# Substitutions in a minibinder against a RelE/ParE family toxin

The binder covers a patch of beta strands on its target, along with the adjoining loops and the start of a helix, a surface that mixes nonpolar, polar and charged side chains. The target is a type II toxin-antitoxin system RelE/ParE family toxin from Pasteurellaceae, and the 63-residue minibinder meets it mainly through its second and third helices. All structures and binding effects described here are computed, not measured.

Target sequence, possibly one domain of the protein: MAKTLRISSRAQNDIEEILASVIEYTGFESSGIRLQEDIYQKFETIAYMPSAAGRLREDGTREAFTRRYRIVYTELENEVWIITIIHSSRLYPRI

Starting binder sequence: SEQERRLLEAFYRALEALREARRNGASEEEVLRAKDNVLLAFGDVADVNPRLGKQLLGIVLRQ

Here is the predicted structure of the unmutated complex.
Amino acid sequence: MAKTLRISSRAQNDIEEILASVIEYTGFESSGIRLQEDIYQKFETIAYMPSAAGRLREDGTREAFTRRYRIVYTELENEVWIITIIHSSRLYPRI
Amino acid sequence: SEQERRLLEAFYRALEALREARRNGASEEEVLRAKDNVLLAFGDVADVNPRLGKQLLGIVLRQ
């Protein structure tokens, strides 16, 4: 059963920055819409299987990887918090 | 260090605010905002000292 998903204020800002950068890079708002959908689908996977979706970091949080972004999250009580989203340097070194 | 001490103090202030919000029966929105502040303060510590951050996250999990 999926845990309740919460998105931190930091992660909300990270999403906005990532989407703006992708739209600026591609010139198309549709690229931002598709990326947003992909990110939120990954959030659903994380909420459904938080222990398996990502690996532990040194600070006790977990990170789930895509080629484009790392999603840093942690399990609390009965919920999963998305803490930050980090650009993958291999795909977007200039952003 | 002085930076770590300041960041730790900020974390414990945020944690106490969360505890107070829960004790006072604050709204779900107020409790979520307090949790968000705890996680922000945790992140500031973890950025400079990940092992110390892990200890603080363990405290949050037991709350």
């Amino acid at each position: 059963m999926a845990k309740t998903l919460r998105i931190s204020s930091r992660a909300q800002n990270d999403i906005e920055e990532i989407l703006a950068s992708v739209i600026e890079y591609t010139g198309f708002e549709s690229s931002g819409i598709r990326l947003q959908e992909d990110i939120y689908q990954k959030f659903e996977t994380i909420a459904y299987m938080p222990s398996a979706a990502g690996r532990l970091r040194e600070d006790g949080t977990r990170e789930a990887f895509t080629r484009r972004y790392r999603i840093v999250y942690t399990e609390l009580e009965n919920e999963v918090w998305i803490i930050t989203i980090i650009h993958s340097s291999r795909l977007y070194p200039r952003i | 260090s002085e930076q770590e001490r300041r960041l730790l103090e900020a974390f414990y202030r945020a944690l106490e605010a969360l505890r107070e919000a829960r004790r006072n029966g604050a709204s779900e929105e107020e409790v979520l905002r307090a949790k968000d502040n705890v996680l922000l303060a945790f992140g500031d510590v973890a950025d400079v000292n990940p092992r110390l951050g892990k200890q603080l996250l363990g405290i949050v999990l037991r709350q």

Each candidate is made from the running best, initially the starting binder, and compared with it. Substitutions always refer to the binder.

1. What does L57H do in the binder's third helix? Predicted affinity rises sharply. Leucine rests against the target's Gly60, Thr61 and Thr74, whereas histidine stays against Gly60 and hydrogen bonds to Thr74. A ring that can both pack and pair with a hydroxyl probably suits this partly polar spot. Elsewhere, binder Leu40 gains contact with target Arg10, while binder Arg22 loses its salt bridge to target Glu77 and binder Leu61 eases away from target Leu76. L57H is carried forward.

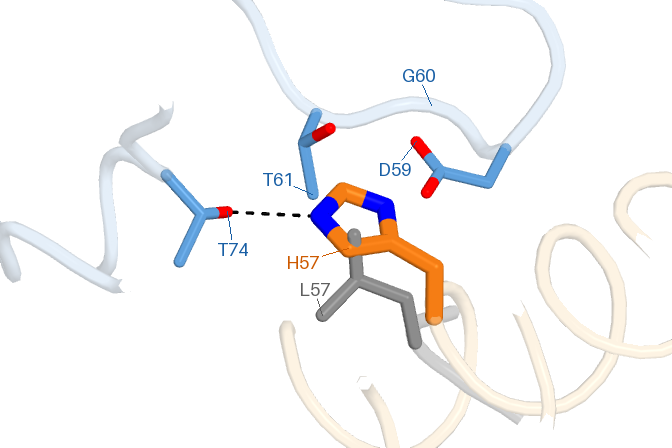
L57H is shown with the old side chain in gray, the new one in orange, and target Asp59, Gly60, Thr61 and Thr74 in blue. In every panel, a dashed line is a polar contact in that particular model; the text follows the consensus of the predictions, so the two can differ.

2. How does L39E fare in the second helix? It ranks far worse. Binder Leu39 lies against target Trp81, and the glutamate candidate cannot be placed reliably on the target. The likely cost is burying a charge against an aromatic ring.

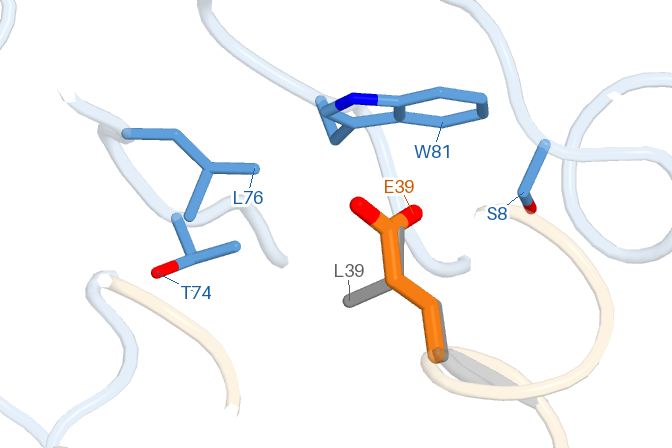
L39E is overlaid on the earlier design's pose, near target Ser8, Thr74, Leu76 and Trp81.

3. What follows from L32D, earlier in that helix? It is computed to be highly unfavorable. Like leucine, aspartate contacts target Arg6, and it adds a salt bridge there, but it also sits near target Glu79. Repulsion between the acids and the loss of nonpolar surface may outweigh the new pairing.

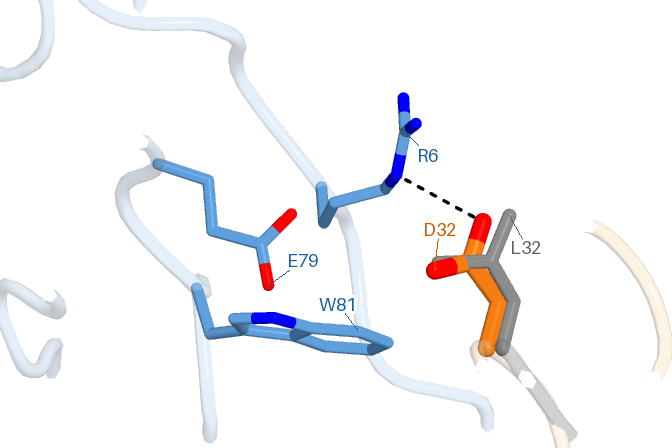
L32D is shown with target Arg6, Glu79 and Trp81.

4. What is the effect of F42I? Predicted affinity falls steeply. Phe42, on the binder's second helix, covers target Asp59 and Thr61, and with isoleucine no dependable binding arrangement emerges. The shorter, branched side chain may be unable to replace the ring's reach and flat face.

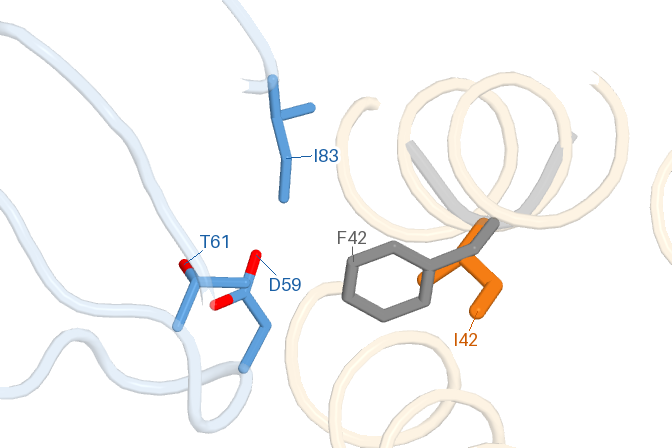
F42I is superimposed on the earlier design's pose, beside target Asp59, Thr61 and Ile83.

5. How does D36Q+H57Y compare? It underperforms in silico by a wide margin. In the running best, second-helix Asp36 hydrogen bonds to the backbone and side chain of target Ser9, and binder His57 to target Thr74. The candidate's placement is uncertain. Either larger side chain could upset these bonds, and their effects cannot be separated.

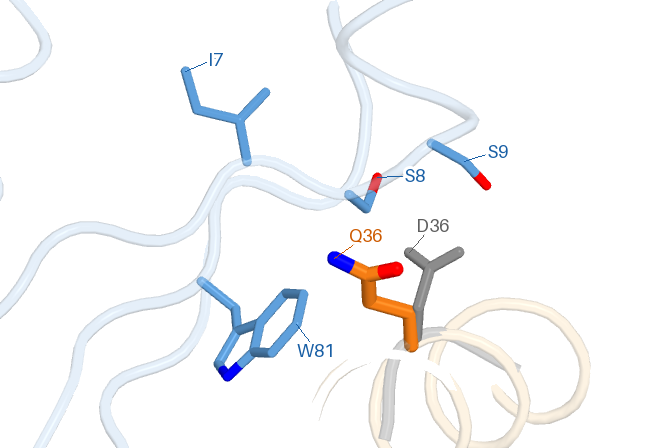
D36Q is laid over the earlier design's pose, with target Ile7, Ser8, Ser9 and Trp81.

6. What happens with G43A+L61I? The pair is predicted to be beneficial. In the binder's second helix, Gly43 has no consistent partner, while alanine grazes target Arg10 and Ile83. In the third, Ile61 brushes target Thr74, Glu75 and Leu76 as leucine does, and also Glu77. Such light contacts explain little, especially as binder Phe42 loses contact with target Asp59. Alanine may steady the helix, but neither substitution can be credited alone. Both join the running best.

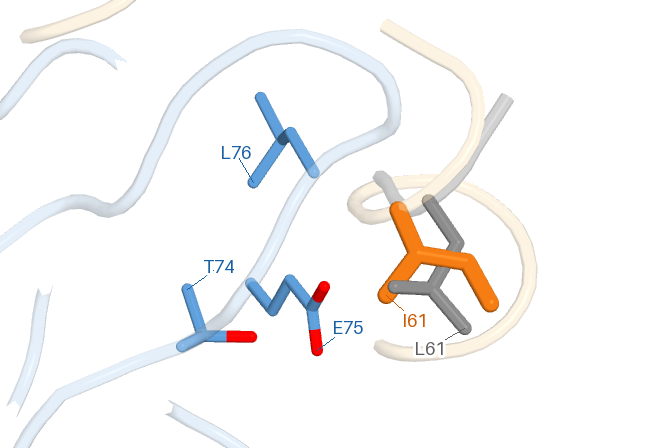
L61I is shown beside target Thr74, Glu75 and Leu76.

7. Where does D36N+I61L rank? It ranks worse. Asparagine keeps the hydrogen bonds to target Ser9 but fits less closely against it, and the restored leucine no longer reaches target Glu77. Ser9 lies at the start of a helix, where negative charge is generally welcome, so neutralizing binder Asp36 may matter, though the reversion could also contribute.

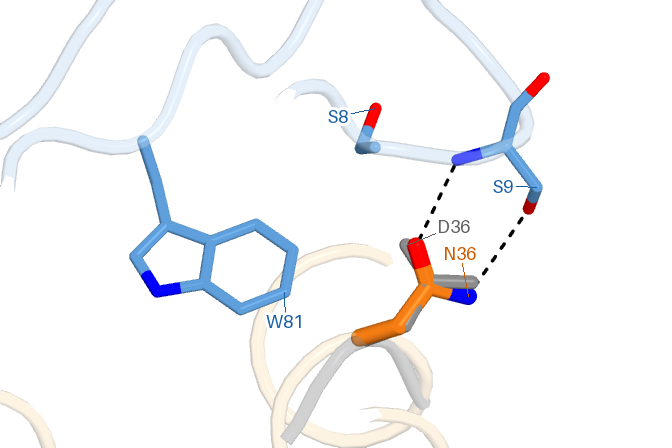
D36N is shown with target Ser8, Ser9 and Trp81.

8. What comes of D36E+H57K? The combination is predicted to be strongly deleterious. Glutamate retains the hydrogen bonds to target Ser9, with looser packing there. Lysine still touches target Gly60 but lacks the bonds that histidine makes in the running best to the Gly60 backbone and Thr74. Binder Glu28 also loses its salt bridge to target Arg6, so several losses may add up.

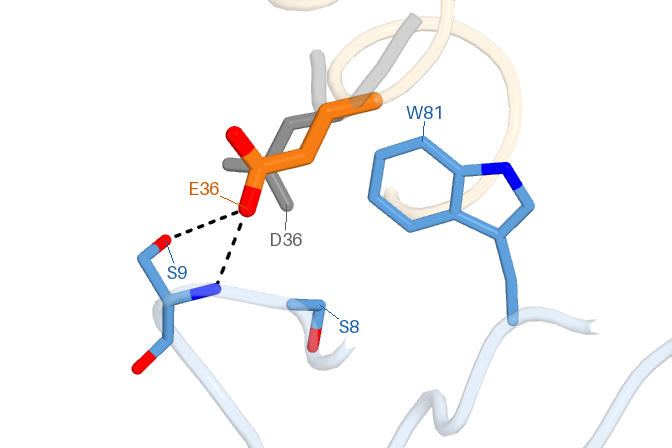
D36E appears beside target Ser8, Ser9 and Trp81.

9. What does L32Y change? Predicted affinity falls. Tyrosine keeps leucine's contacts with target Arg6 and Trp81 and adds a hydrogen bond to the backbone of target Ile7. The contacts do not explain the decline, although the ring may fit less comfortably than leucine.

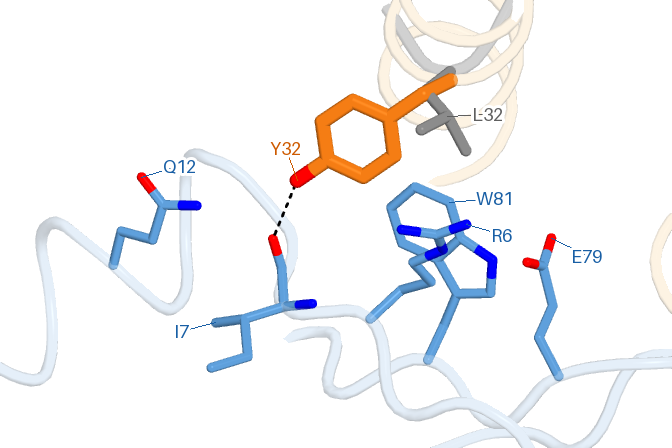
L32Y is shown among target Arg6, Ile7, Gln12, Glu79 and Trp81.

10. How does L39M perform? It is predicted to be neutral and is not kept. Methionine preserves leucine's contact with target Trp81 and extends to Thr74 and Leu76. Nonpolar cover for the tryptophan seems sufficient, with no evident reward for extra reach.

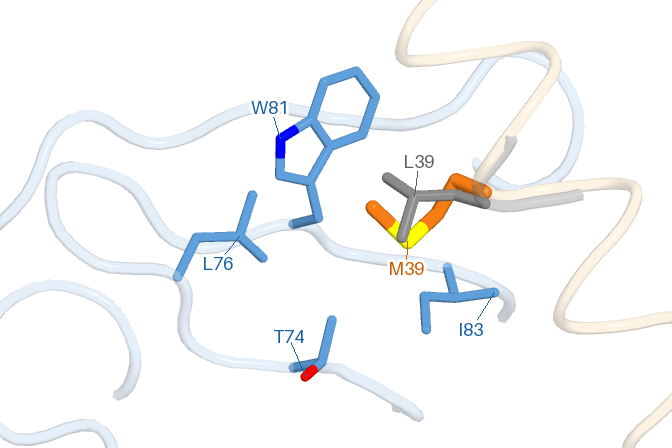
L39M is shown with target Thr74, Leu76, Trp81 and Ile83.

11. What results from D36E+L40E? The candidate ranks far worse. Binder Glu36 keeps aspartate's partners, while Glu40, a helical turn away, lies against target Arg10 as leucine does and adds a bond to its backbone. No lost contact accounts for the result. Strain from the longer acid at position 36, or the cost of stripping water from a new charge at 40, is plausible.

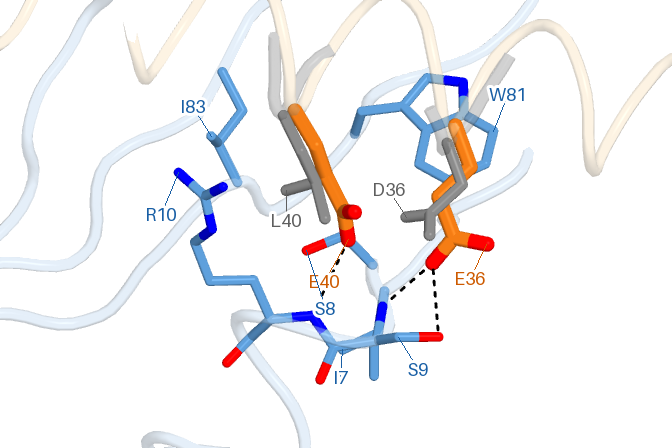
D36E+L40E is shown with target Ser8, Ser9, Arg10, Trp81 and their neighbors.

12. What about L32W? It is computed to be unfavorable. Tryptophan retains leucine's contact with target Trp81 but gives up Arg6. Together with the tyrosine result, this suggests that the site prefers a moderate aliphatic side chain to a large ring.

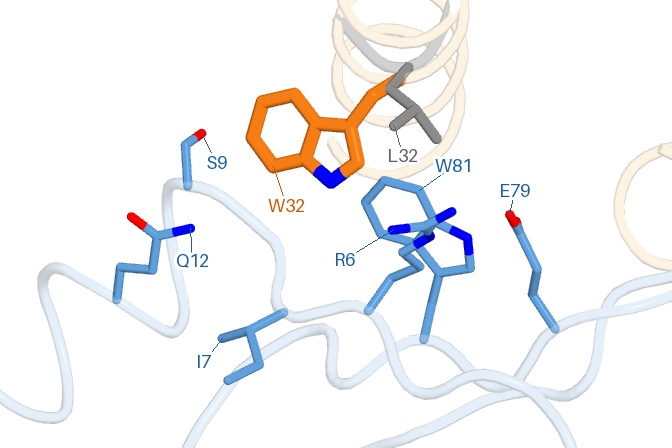
L32W appears among target Arg6, Ile7, Ser9, Gln12, Glu79 and Trp81.

13. How does L32Y+H57M fare? Predicted affinity falls sharply. Tyrosine again bonds to the backbone of target Ile7. Methionine lies against target Gly60 and Thr61 but forfeits histidine's hydrogen bonds to Gly60 and Thr74. Because L32Y alone costs less, replacing histidine probably adds to the penalty.

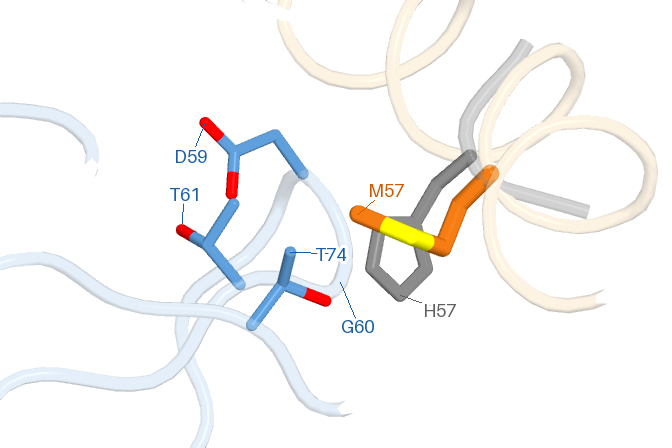
H57M is shown with target Asp59, Gly60, Thr61 and Thr74.

14. What does L39I+D47N do? It ranks about the same, leaving the running best unchanged. Isoleucine keeps contact with target Trp81 and adds Ile83. Asp47, late in the binder's second helix, only skims target Arg10 and the C-terminal loop, whereas asparagine bonds to target Tyr92 and rests on Pro93. Any gain may be offset as binder Leu32 loses contact with target Trp81, and binder Asp36 with target Ser8.

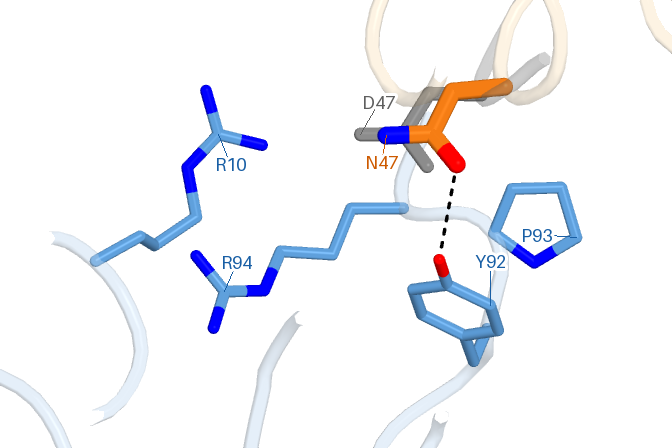
D47N is shown near target Arg10, Tyr92, Pro93 and Arg94.

15. What is the effect of K35I in the second helix? It underperforms in silico. Lysine lies along target Trp81 and forms a salt bridge with target Glu79. Isoleucine preserves only the packing, which points to the charge pair as useful.

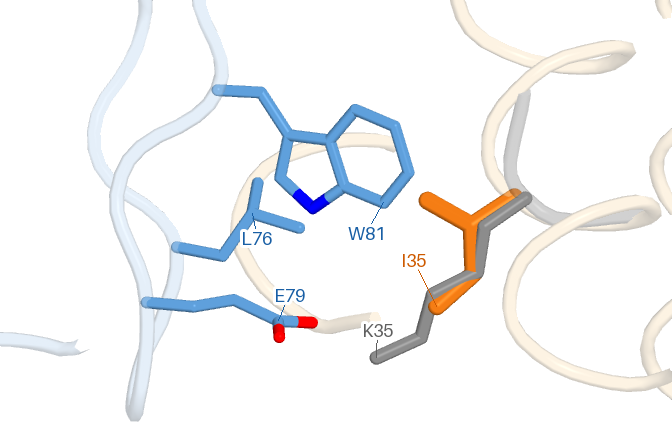
K35I is shown beside target Leu76, Glu79 and Trp81.

16. How does V60F compare in the third helix? Predicted affinity is essentially unchanged, and valine stays. Valine makes only glancing contact with target Leu76, while phenylalanine settles against Thr74 and Leu76. Binder Asp36 meanwhile packs less closely on target Ser9, which may cancel any benefit.

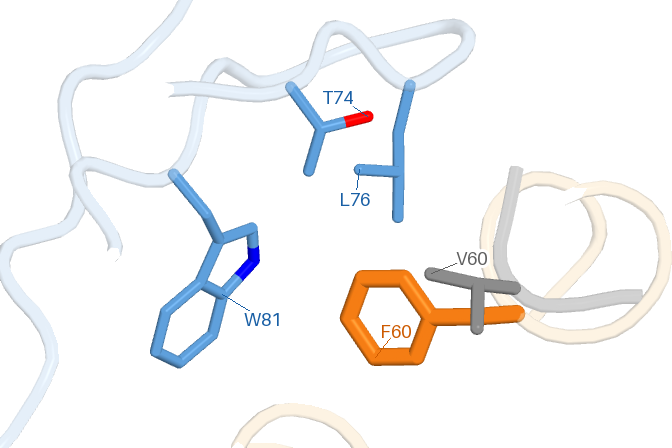
V60F is shown with target Thr74, Leu76 and Trp81.

17. What happens with A46K+Q63V? The pair is predicted to be neutral and is not carried forward. Ala46, on the binder's second helix, touches target Asp59. Lysine adds a salt bridge there, contact with target Thr61 and a hydrogen bond to target Tyr92, but approaches the positive target Arg57. At the binder's end, valine brushes target Leu76 as glutamine does. Repulsion and the lost salt bridge between binder Glu28 and target Arg6 may balance the gains.

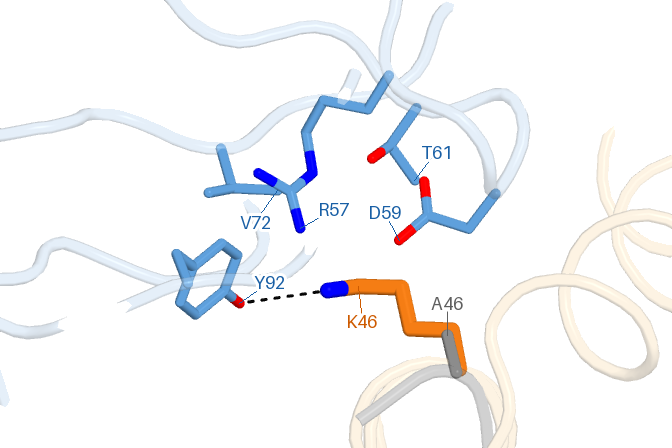
A46K is shown among target Arg57, Asp59, Thr61, Val72 and Tyr92.

The best design overall carries G43A+L57H+L61I. It ranks far better than the start, and its interface is predicted with confidence.

Final binder sequence: SEQERRLLEAFYRALEALREARRNGASEEEVLRAKDNVLLAFADVADVNPRLGKQLHGIVIRQ

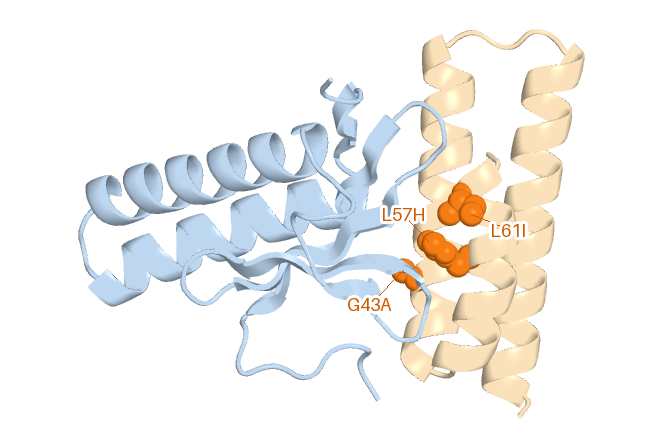
The final complex shows the target in pale blue and the binder in pale orange, with the side chains changed by G43A+L57H+L61I as orange spheres.

The predictions favor a binder that surrounds target Trp81 with aliphatic side chains: leucine at binder position 32, leucine, methionine or apparently isoleucine at 39, and lysine at 35, whose tip also pairs with target Glu79. They favor phenylalanine at 42 against target Thr61, and histidine at 57 for hydrogen bonds to target Gly60 and Thr74. Aspartate at 36, bonded to target Ser9, and leucine at 40, against target Arg10, appear worth keeping, as do alanine at 43 and isoleucine at 61, though this evidence comes from paired substitutions. Binder Glu28 and Asp44 add salt bridges to target Arg6 and Arg10, respectively.

The predictions disfavor acids at binder positions 32 and 39, large rings at 32, and isoleucine at 35 or 42. Extra contacts from positions 46, 47 and 60 bring no clear computed gain in these candidates, so a new contact is best judged alongside the packing it displaces and the charges it approaches.